# Fitting a nanobody to a mixed polar and apolar site on NrdH-redoxin

A surface that mixes apolar and charged side chains sets a binder two tasks: covering the hydrophobic groups and compensating the polar groups that lose water alongside them. The site considered here, on NrdH-redoxin from Bacillales, is of this kind, and the binder is a nanobody.

Target sequence: MSSSKKIVLWSRKGCQACQELKAFLAEKGYSYENVDVEGRDYLRDILELKYGVRHVPVVEIGSHGIYEGITDSDFARIERLLSGSERSGGES

Starting nanobody: EVQLVESGGGLVQPGRSLTLSCAASGFSSNPRYMGWYRQAPGKQRELVAAIDDVGANYADSVKGRFTISRDNAKNSIYLQMNSLRPEDTALYYCAALDLGVQQLYWGQGTQVTVSS

Modelled complex:
Amino acid sequence: MSSSKKIVLWSRKGCQACQELKAFLAEKGYSYENVDVEGRDYLRDILELKYGVRHVPVVEIGSHGIYEGITDSDFARIERLLSGSERSGGES
Amino acid sequence: EVQLVESGGGLVQPGRSLTLSCAASGFSSNPRYMGWYRQAPGKQRELVAAIDDVGANYADSVKGRFTISRDNAKNSIYLQMNSLRPEDTALYYCAALDLGVQQLYWGQGTQVTVSS
Repeated sequence: MSSSKKIVLWSRKGCQACQELKAFLAEKGYSYENVDVEGRDYLRDILELKYGVRHVPVVEIGSHGIYEGITDSDFARIERLLSGSERSGGES
Repeated sequence: EVQLVESGGGLVQPGRSLTLSCAASGFSSNPRYMGWYRQAPGKQRELVAAIDDVGANYADSVKGRFTISRDNAKNSIYLQMNSLRPEDTALYYCAALDLGVQQLYWGQGTQVTVSS
């Protein structure tokens, strides 16, 4: 069953941290939308307006119209957001 | 055949208000990110307001004066521009990001001129 959380990865080619995030998401079986910012300053403008950064990777994780943006490649925080959401639904 | 059609531009005096509208069509679903860019003569195009599922964000130069809103039923966004200044004079473009094809689509623009 796919997660109810949506994942958007803002990335570029030649970005080591971006490749590591893609590998992590694929290994864990998470689907994500990729936004390739290479050569596209207007896309970096969106990141700057929302999060104050023009660099990648940026991971947006959310559901039901609520998203968190992770701009510092904090894999532990990304894991907690994705894992906690999946665990809470099955406990009772 | 994605289309973005802006309207509502015009000539106004400083301190007055305008509302811009942008109607989107041809998308298979509502675009995730929509926004307003503007370009004054001799300047680079700049993003002034954007809206997504979470909320709205604004450039510092318009914060407190401009409000972006979205009507998902009509696939439309609006820009309420209050307390207009001569430096707001620009061609205003609606933009929408289609994540499925990673394409940012643009309208043809609507002119706003603020002149004393």

Numbering is sequential along each chain and follows no antibody scheme. All structures and effects on binding are computed predictions, not measurements. Each mutant is made from, and compared with, the best design so far, called the parent sequence. Swaps are always in the nanobody, and target residues are identified as such.

## 1. R32K and Q102V

Arg32 in CDR1 rests against target Tyr67, while Gln102 in CDR3 hydrogen-bonds to target Asn34, Asp36 and Arg40. With both swaps, the modelled interface deteriorates. Lys32 lies near target Lys50, and Val102 contacts only target Val35, so repulsion and lost hydrogen bonds may both contribute.

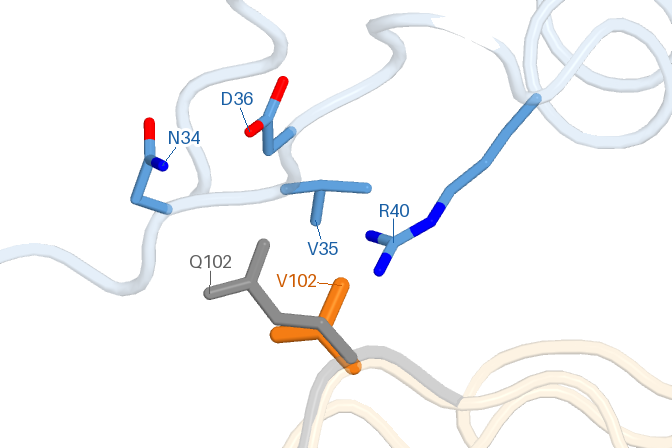
Q102V near target Asn34, Val35, Asp36 and Arg40, with the old side chain gray, the new one orange and target residues blue. In every panel, a dashed line is a polar contact in that particular model; a bond that most other predictions lack is treated as absent in the text.

## 2. R32Y and N57Y

Tyrosines replace Arg32, beside target Tyr67, and Asn57 of CDR2, beside target Leu49 and Lys50. The modelled interface improves, and this mutant becomes the parent sequence. Tyr57 keeps the same neighbours, whereas Tyr32 spreads across target Lys6, Val8, Glu60 and Tyr67 and hydrogen-bonds to the glutamate. A ring with a polar tip plausibly suits this mixed patch.

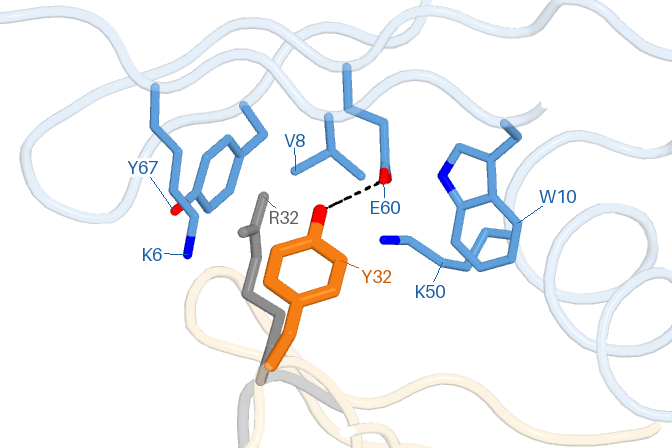
R32Y among target Lys6, Val8, Glu60 and Tyr67.

## 3. Y32F and D52S

Tyr32 hydrogen-bonds to target Glu60, and Asp52 in CDR2 forms a salt bridge with target Lys50. Swapping both makes the modelled interface deteriorate sharply. The nanobody can no longer be placed reliably, so its contacts are unknown. Removing two polar anchors together is a possible cause.

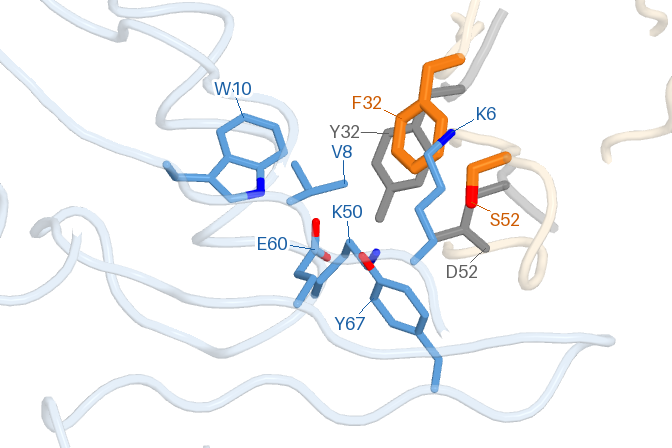
Y32F and D52S with target Lys50, Glu60 and Tyr67.

## 4. V54T and Y57D

In CDR2, Val54 lies against target Ile66 and Tyr67, and Tyr57 against target Leu49 and Lys50. The modelled interface is essentially unchanged, and the parent sequence stands. Thr54 still meets target Tyr67 and Asp57 retains both neighbours, suggesting some tolerance for polar groups here.

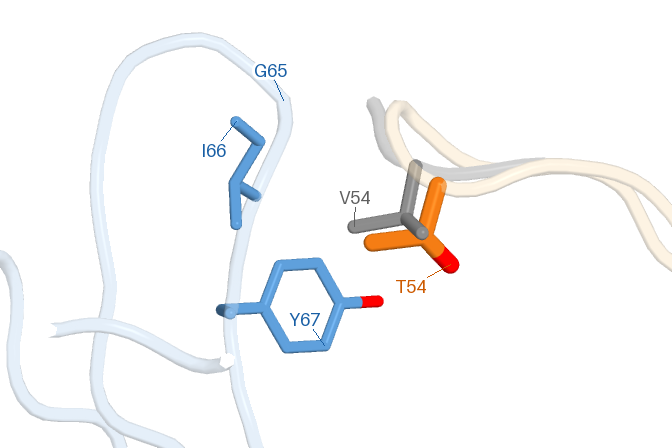
V54T beside target Gly65, Ile66 and Tyr67.

## 5. V54S and Q103D

Val54 touches target Ile66 and Tyr67, while Gln103 in CDR3 has no stable partner. The modelled interface improves greatly, and both swaps are carried forward. Ser54 hydrogen-bonds to the backbone of target Gly65 and Tyr67. Asp103 forms a salt bridge with target Arg40 and a hydrogen bond to target Tyr42. Either set of polar contacts could underlie the gain.

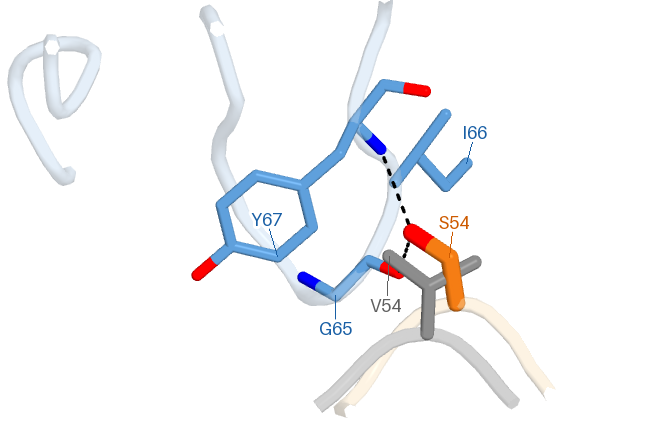
V54S beside target Gly65, Ile66 and Tyr67.

## 6. D53W and D103M

Asp53 in CDR2 sits against target Gly65 and Tyr67, and Asp103 engages target Arg40 and Tyr42. A large deterioration of the modelled interface follows. Trp53 reaches target Lys6 and Tyr67, but Met103 finds no lasting contact. The missing salt bridge probably matters, and tryptophan's bulk may also disturb CDR2.

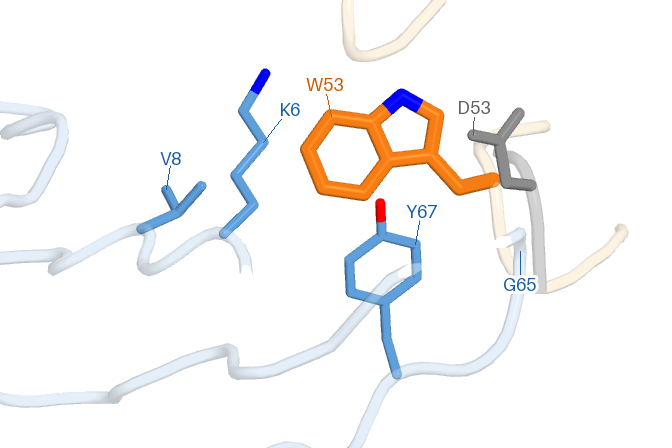
D53W near target Lys6, Val8, Gly65 and Tyr67.

## 7. S54I and D103W

Hydrophobic residues replace Ser54, bonded to the target backbone, and Asp103, paired with target Arg40. The modelled interface deteriorates severely. Ile54 leans on target Ile66 and Tyr67, while Trp103 only grazes target Arg40. Apolar bulk appears a poor substitute for the polar bonds removed.

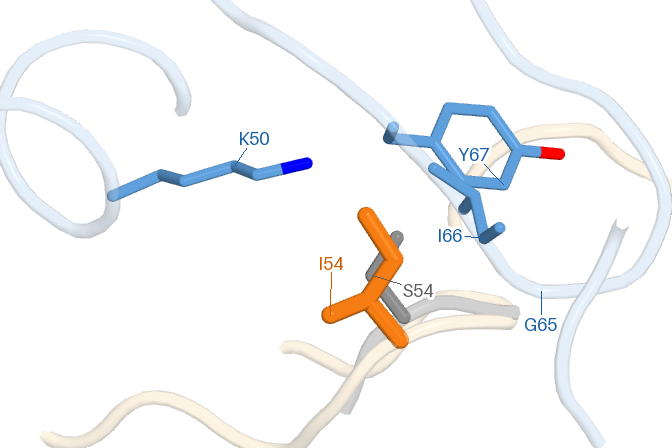
S54I near target Gly65, Ile66 and Tyr67.

## 8. D103E

This swap lengthens Asp103, the partner of target Arg40 and Tyr42, by one methylene. The modelled interface deteriorates. Glu103 keeps the salt bridge but loses the close packing and the hydrogen bond, which suggests that reach matters as well as charge.

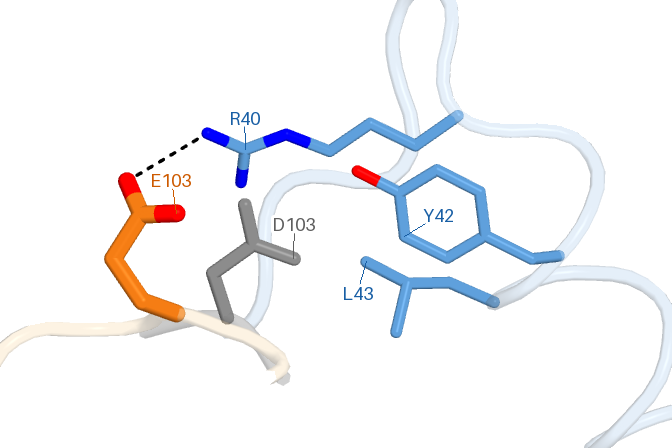
D103E with target Arg40, Tyr42 and Leu43.

## 9. Y57M and L104Q

Tyr57 covers target Leu49 and Lys50, and Leu104 in CDR3 covers target Tyr42 and Leu43. The modelled interface holds level, and neither swap is retained. Both new residues keep those neighbours, perhaps because their flexible chains offer enough packing surface.

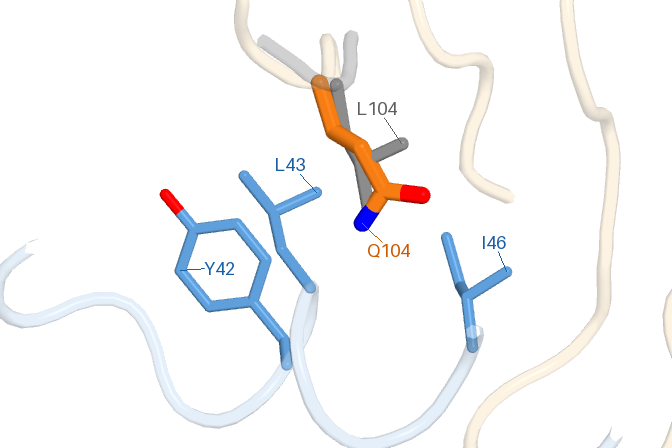
L104Q beside target Tyr42, Leu43 and Ile46.

## 10. Y33L

Tyr33 in CDR1 contacts target Ile46 and Lys50, both in a helix. With leucine the modelled interface improves, giving a new parent sequence. Leu33 touches only target Ile46. A smaller aliphatic group may fit more comfortably, though the contacts alone do not explain the gain.

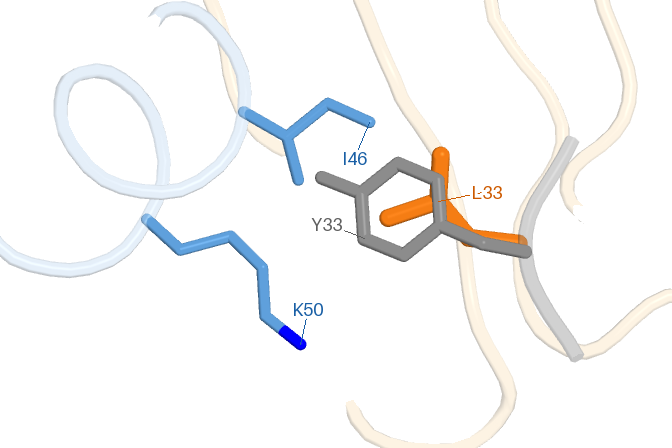
Y33L beside target Ile46 and Lys50.

## 11. D52K and Q102E

Asp52 pairs with target Lys50, and Gln102 hydrogen-bonds to target Asn34 and Arg40. In this mutant the modelled interface deteriorates markedly. Lys52 now sits near target Lys50, and Glu102 near target Glu33. Trading favourable bonds for like-charge neighbours is the likely cost.

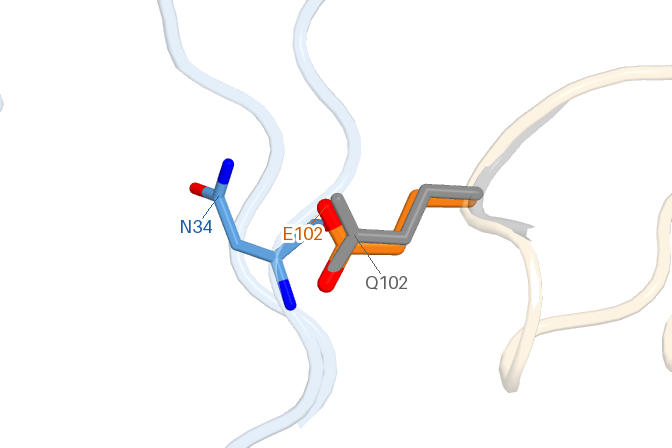
Q102E beside target Asn34.

## 12. A56T

Ala56 in CDR2 makes no persistent contact with the target. The swap leaves the modelled interface much as it was and is not adopted. Thr56 also lacks a partner, which probably explains the indifference.

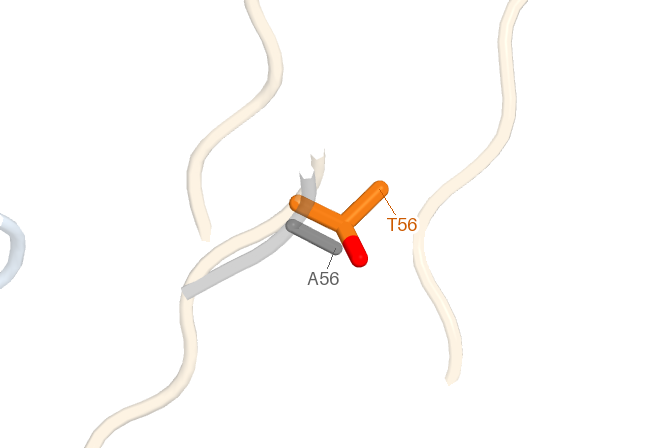
A56T, with no target residue close enough to be drawn.

## 13. L33Y and L99H

Leu33 touches target Ile46, and Leu99 in CDR3 lies on target Val8 and Glu33. The modelled interface deteriorates steeply. The restored Tyr33 has no consistent contact, and His99 merely brushes target Lys6 and Glu33. Poorer apolar packing at position 99 may compound the reversal of Y33L.

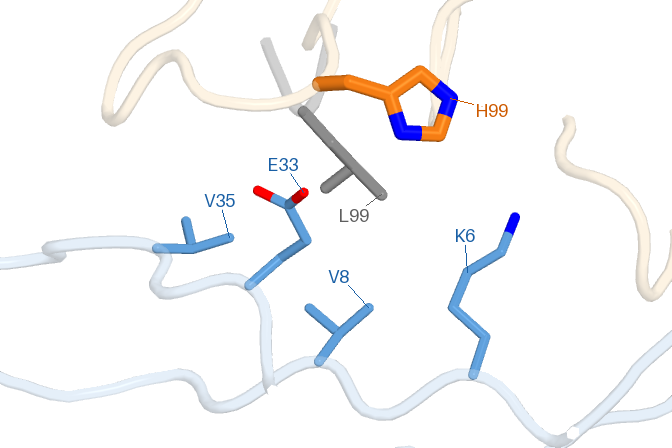
L99H among target Lys6, Val8, Glu33 and Val35.

## 14. A50M and L99H

Ala50 in CDR2 scarcely reaches target Leu49, while Leu99 meets target Val8 and Glu33. Here the modelled interface deteriorates. Met50 gains target Ile46, but His99 loses target Val8, and Gln102 gives up its hydrogen bonds. The losses in CDR3 seem to outweigh the added packing.

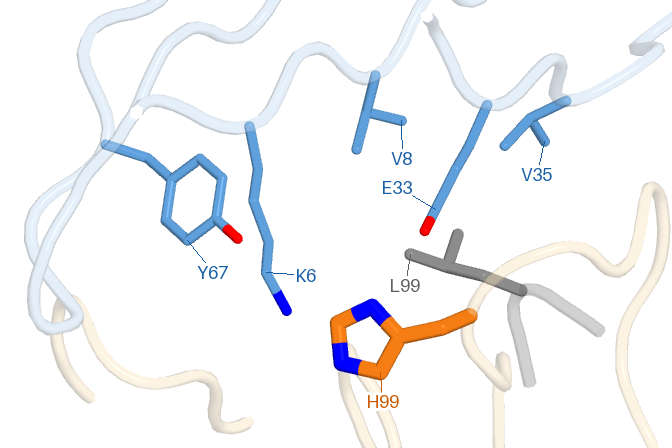
L99H with target Val8, Glu33, Val35 and Tyr67.

## 15. S54L and L99H

Ser54 bonds to the backbone of target Tyr67, and Leu99 rests on target Val8 and Glu33. Replacing them causes the modelled interface to deteriorate. Leu54 touches target Ile66 without a hydrogen bond, and His99 makes only glancing contact. Every His99 mutant so far loses its packing against target Val8, a plausible shared cause, although none isolates the swap.

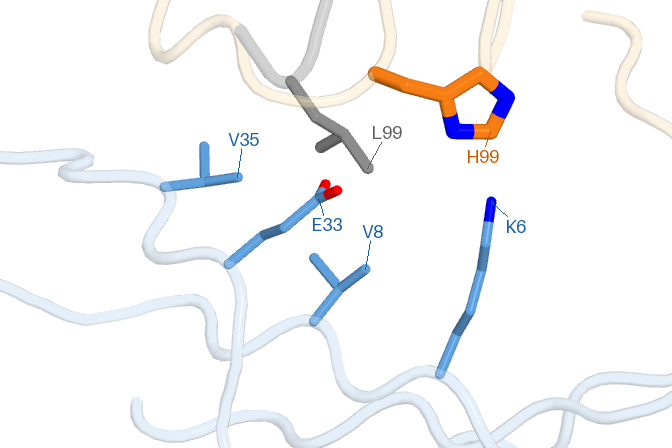
L99H near target Lys6, Val8, Glu33 and Val35.

## 16. S54A and Y57S

These swaps remove the Ser54 hydroxyl, bonded to target Tyr67, and the Tyr57 ring, lying on target Leu49 and Lys50. The modelled interface shows no appreciable change, so the parent sequence stays. Both smaller residues still touch the same partners. The serine's hydrogen bond thus seems dispensable, pointing indirectly to Asp103 as the larger contributor in mutant 5.

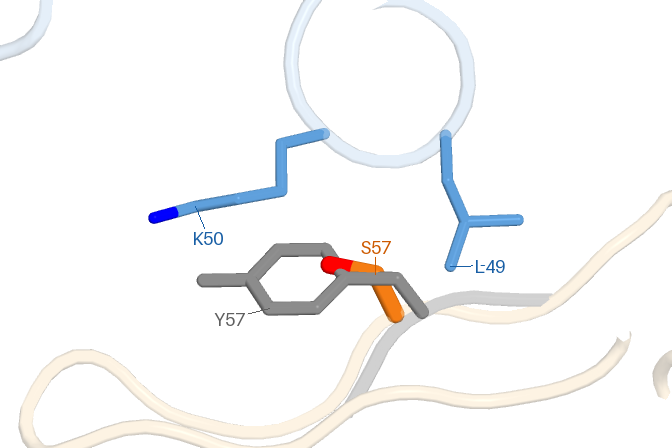
Y57S beside target Leu49 and Lys50.

## 17. Y57N

Tyr57, against target Leu49 and Lys50, reverts to its starting identity. The modelled interface is about the same, and tyrosine is kept. Asn57 contacts the same pair, which implies that the gain in mutant 2 comes mainly from Tyr32.

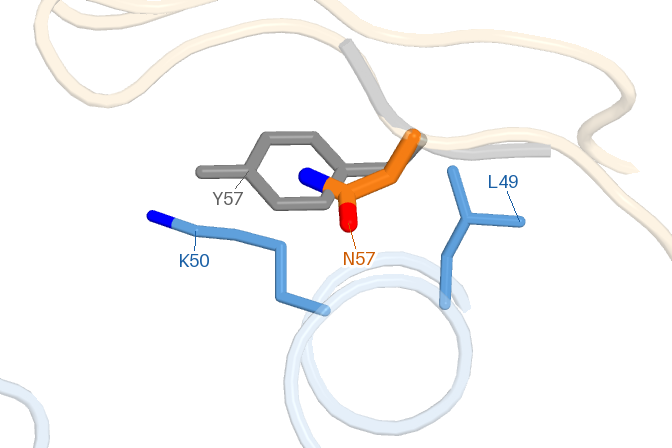
Y57N beside target Leu49 and Lys50.

## 18. Y32R and D103E

Tyr32 spans target Val8, Glu60 and Tyr67, while Asp103 holds target Arg40 and Tyr42. The modelled interface deteriorates. Arg32 forms a salt bridge with target Glu60 but approaches target Lys50, and Glu103 keeps the polar bonds without the packing. Charge pairing apparently fails to make up for the looser fit.

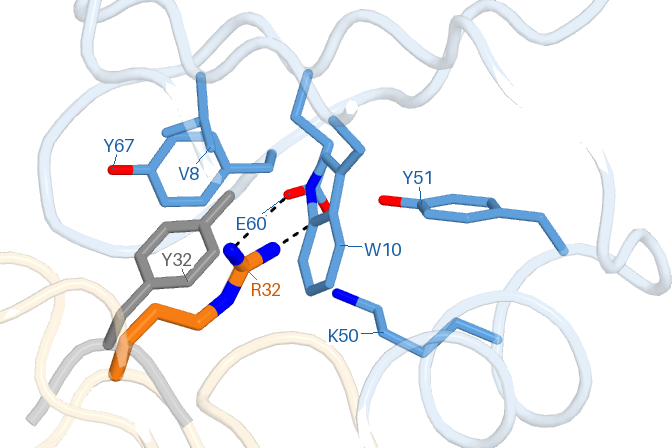
Y32R among target Val8, Lys50, Glu60 and Tyr67.

## The resulting design and what the target favours

The best design is mutant 10, which carries R32Y, Y33L, V54S, N57Y and Q103D. Its modelled interface improves greatly on the starting one and is predicted with confidence.

Final sequence: EVQLVESGGGLVQPGRSLTLSCAASGFSSNPYLMGWYRQAPGKQRELVAAIDDSGAYYADSVKGRFTISRDNAKNSIYLQMNSLRPEDTALYYCAALDLGVQDLYWGQGTQVTVSS

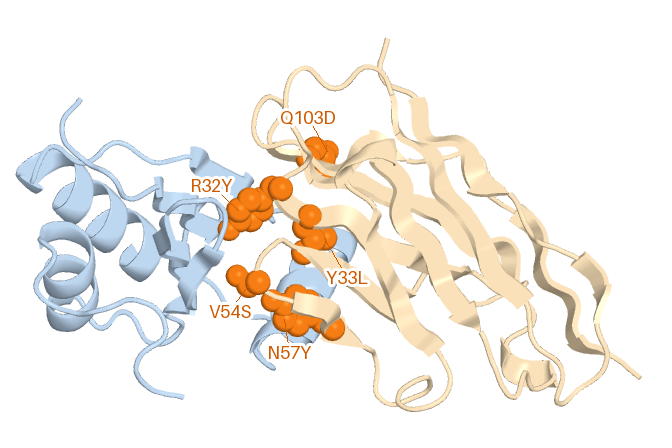
The final complex, with the target pale blue, the nanobody pale orange and side chains that differ from the start as orange spheres.

The predictions favour well-placed polar anchors around an apolar centre. Aspartate at nanobody position 103 suits target Arg40 and Tyr42 better than glutamate does. Tyrosine at 32 combines broad packing with a hydrogen bond to target Glu60, and leucine is preferred to tyrosine at 33, against target Ile46. Paired swaps also support, less directly, keeping Asp52 opposite target Lys50, Leu99 on target Val8 and Gln102 beside target Asn34. Framework residues Tyr37, Leu47 and Trp106 cover the target's helical face but remain untested.

Position 57 accepts varied side chains, 56 tolerates threonine and 104 tolerates glutamine. Small residues appear adequate at 54. The predictions argue against placing positive charge near target Lys50 or negative charge near target Glu33, and against replacing the aspartate at 103 with hydrophobic bulk.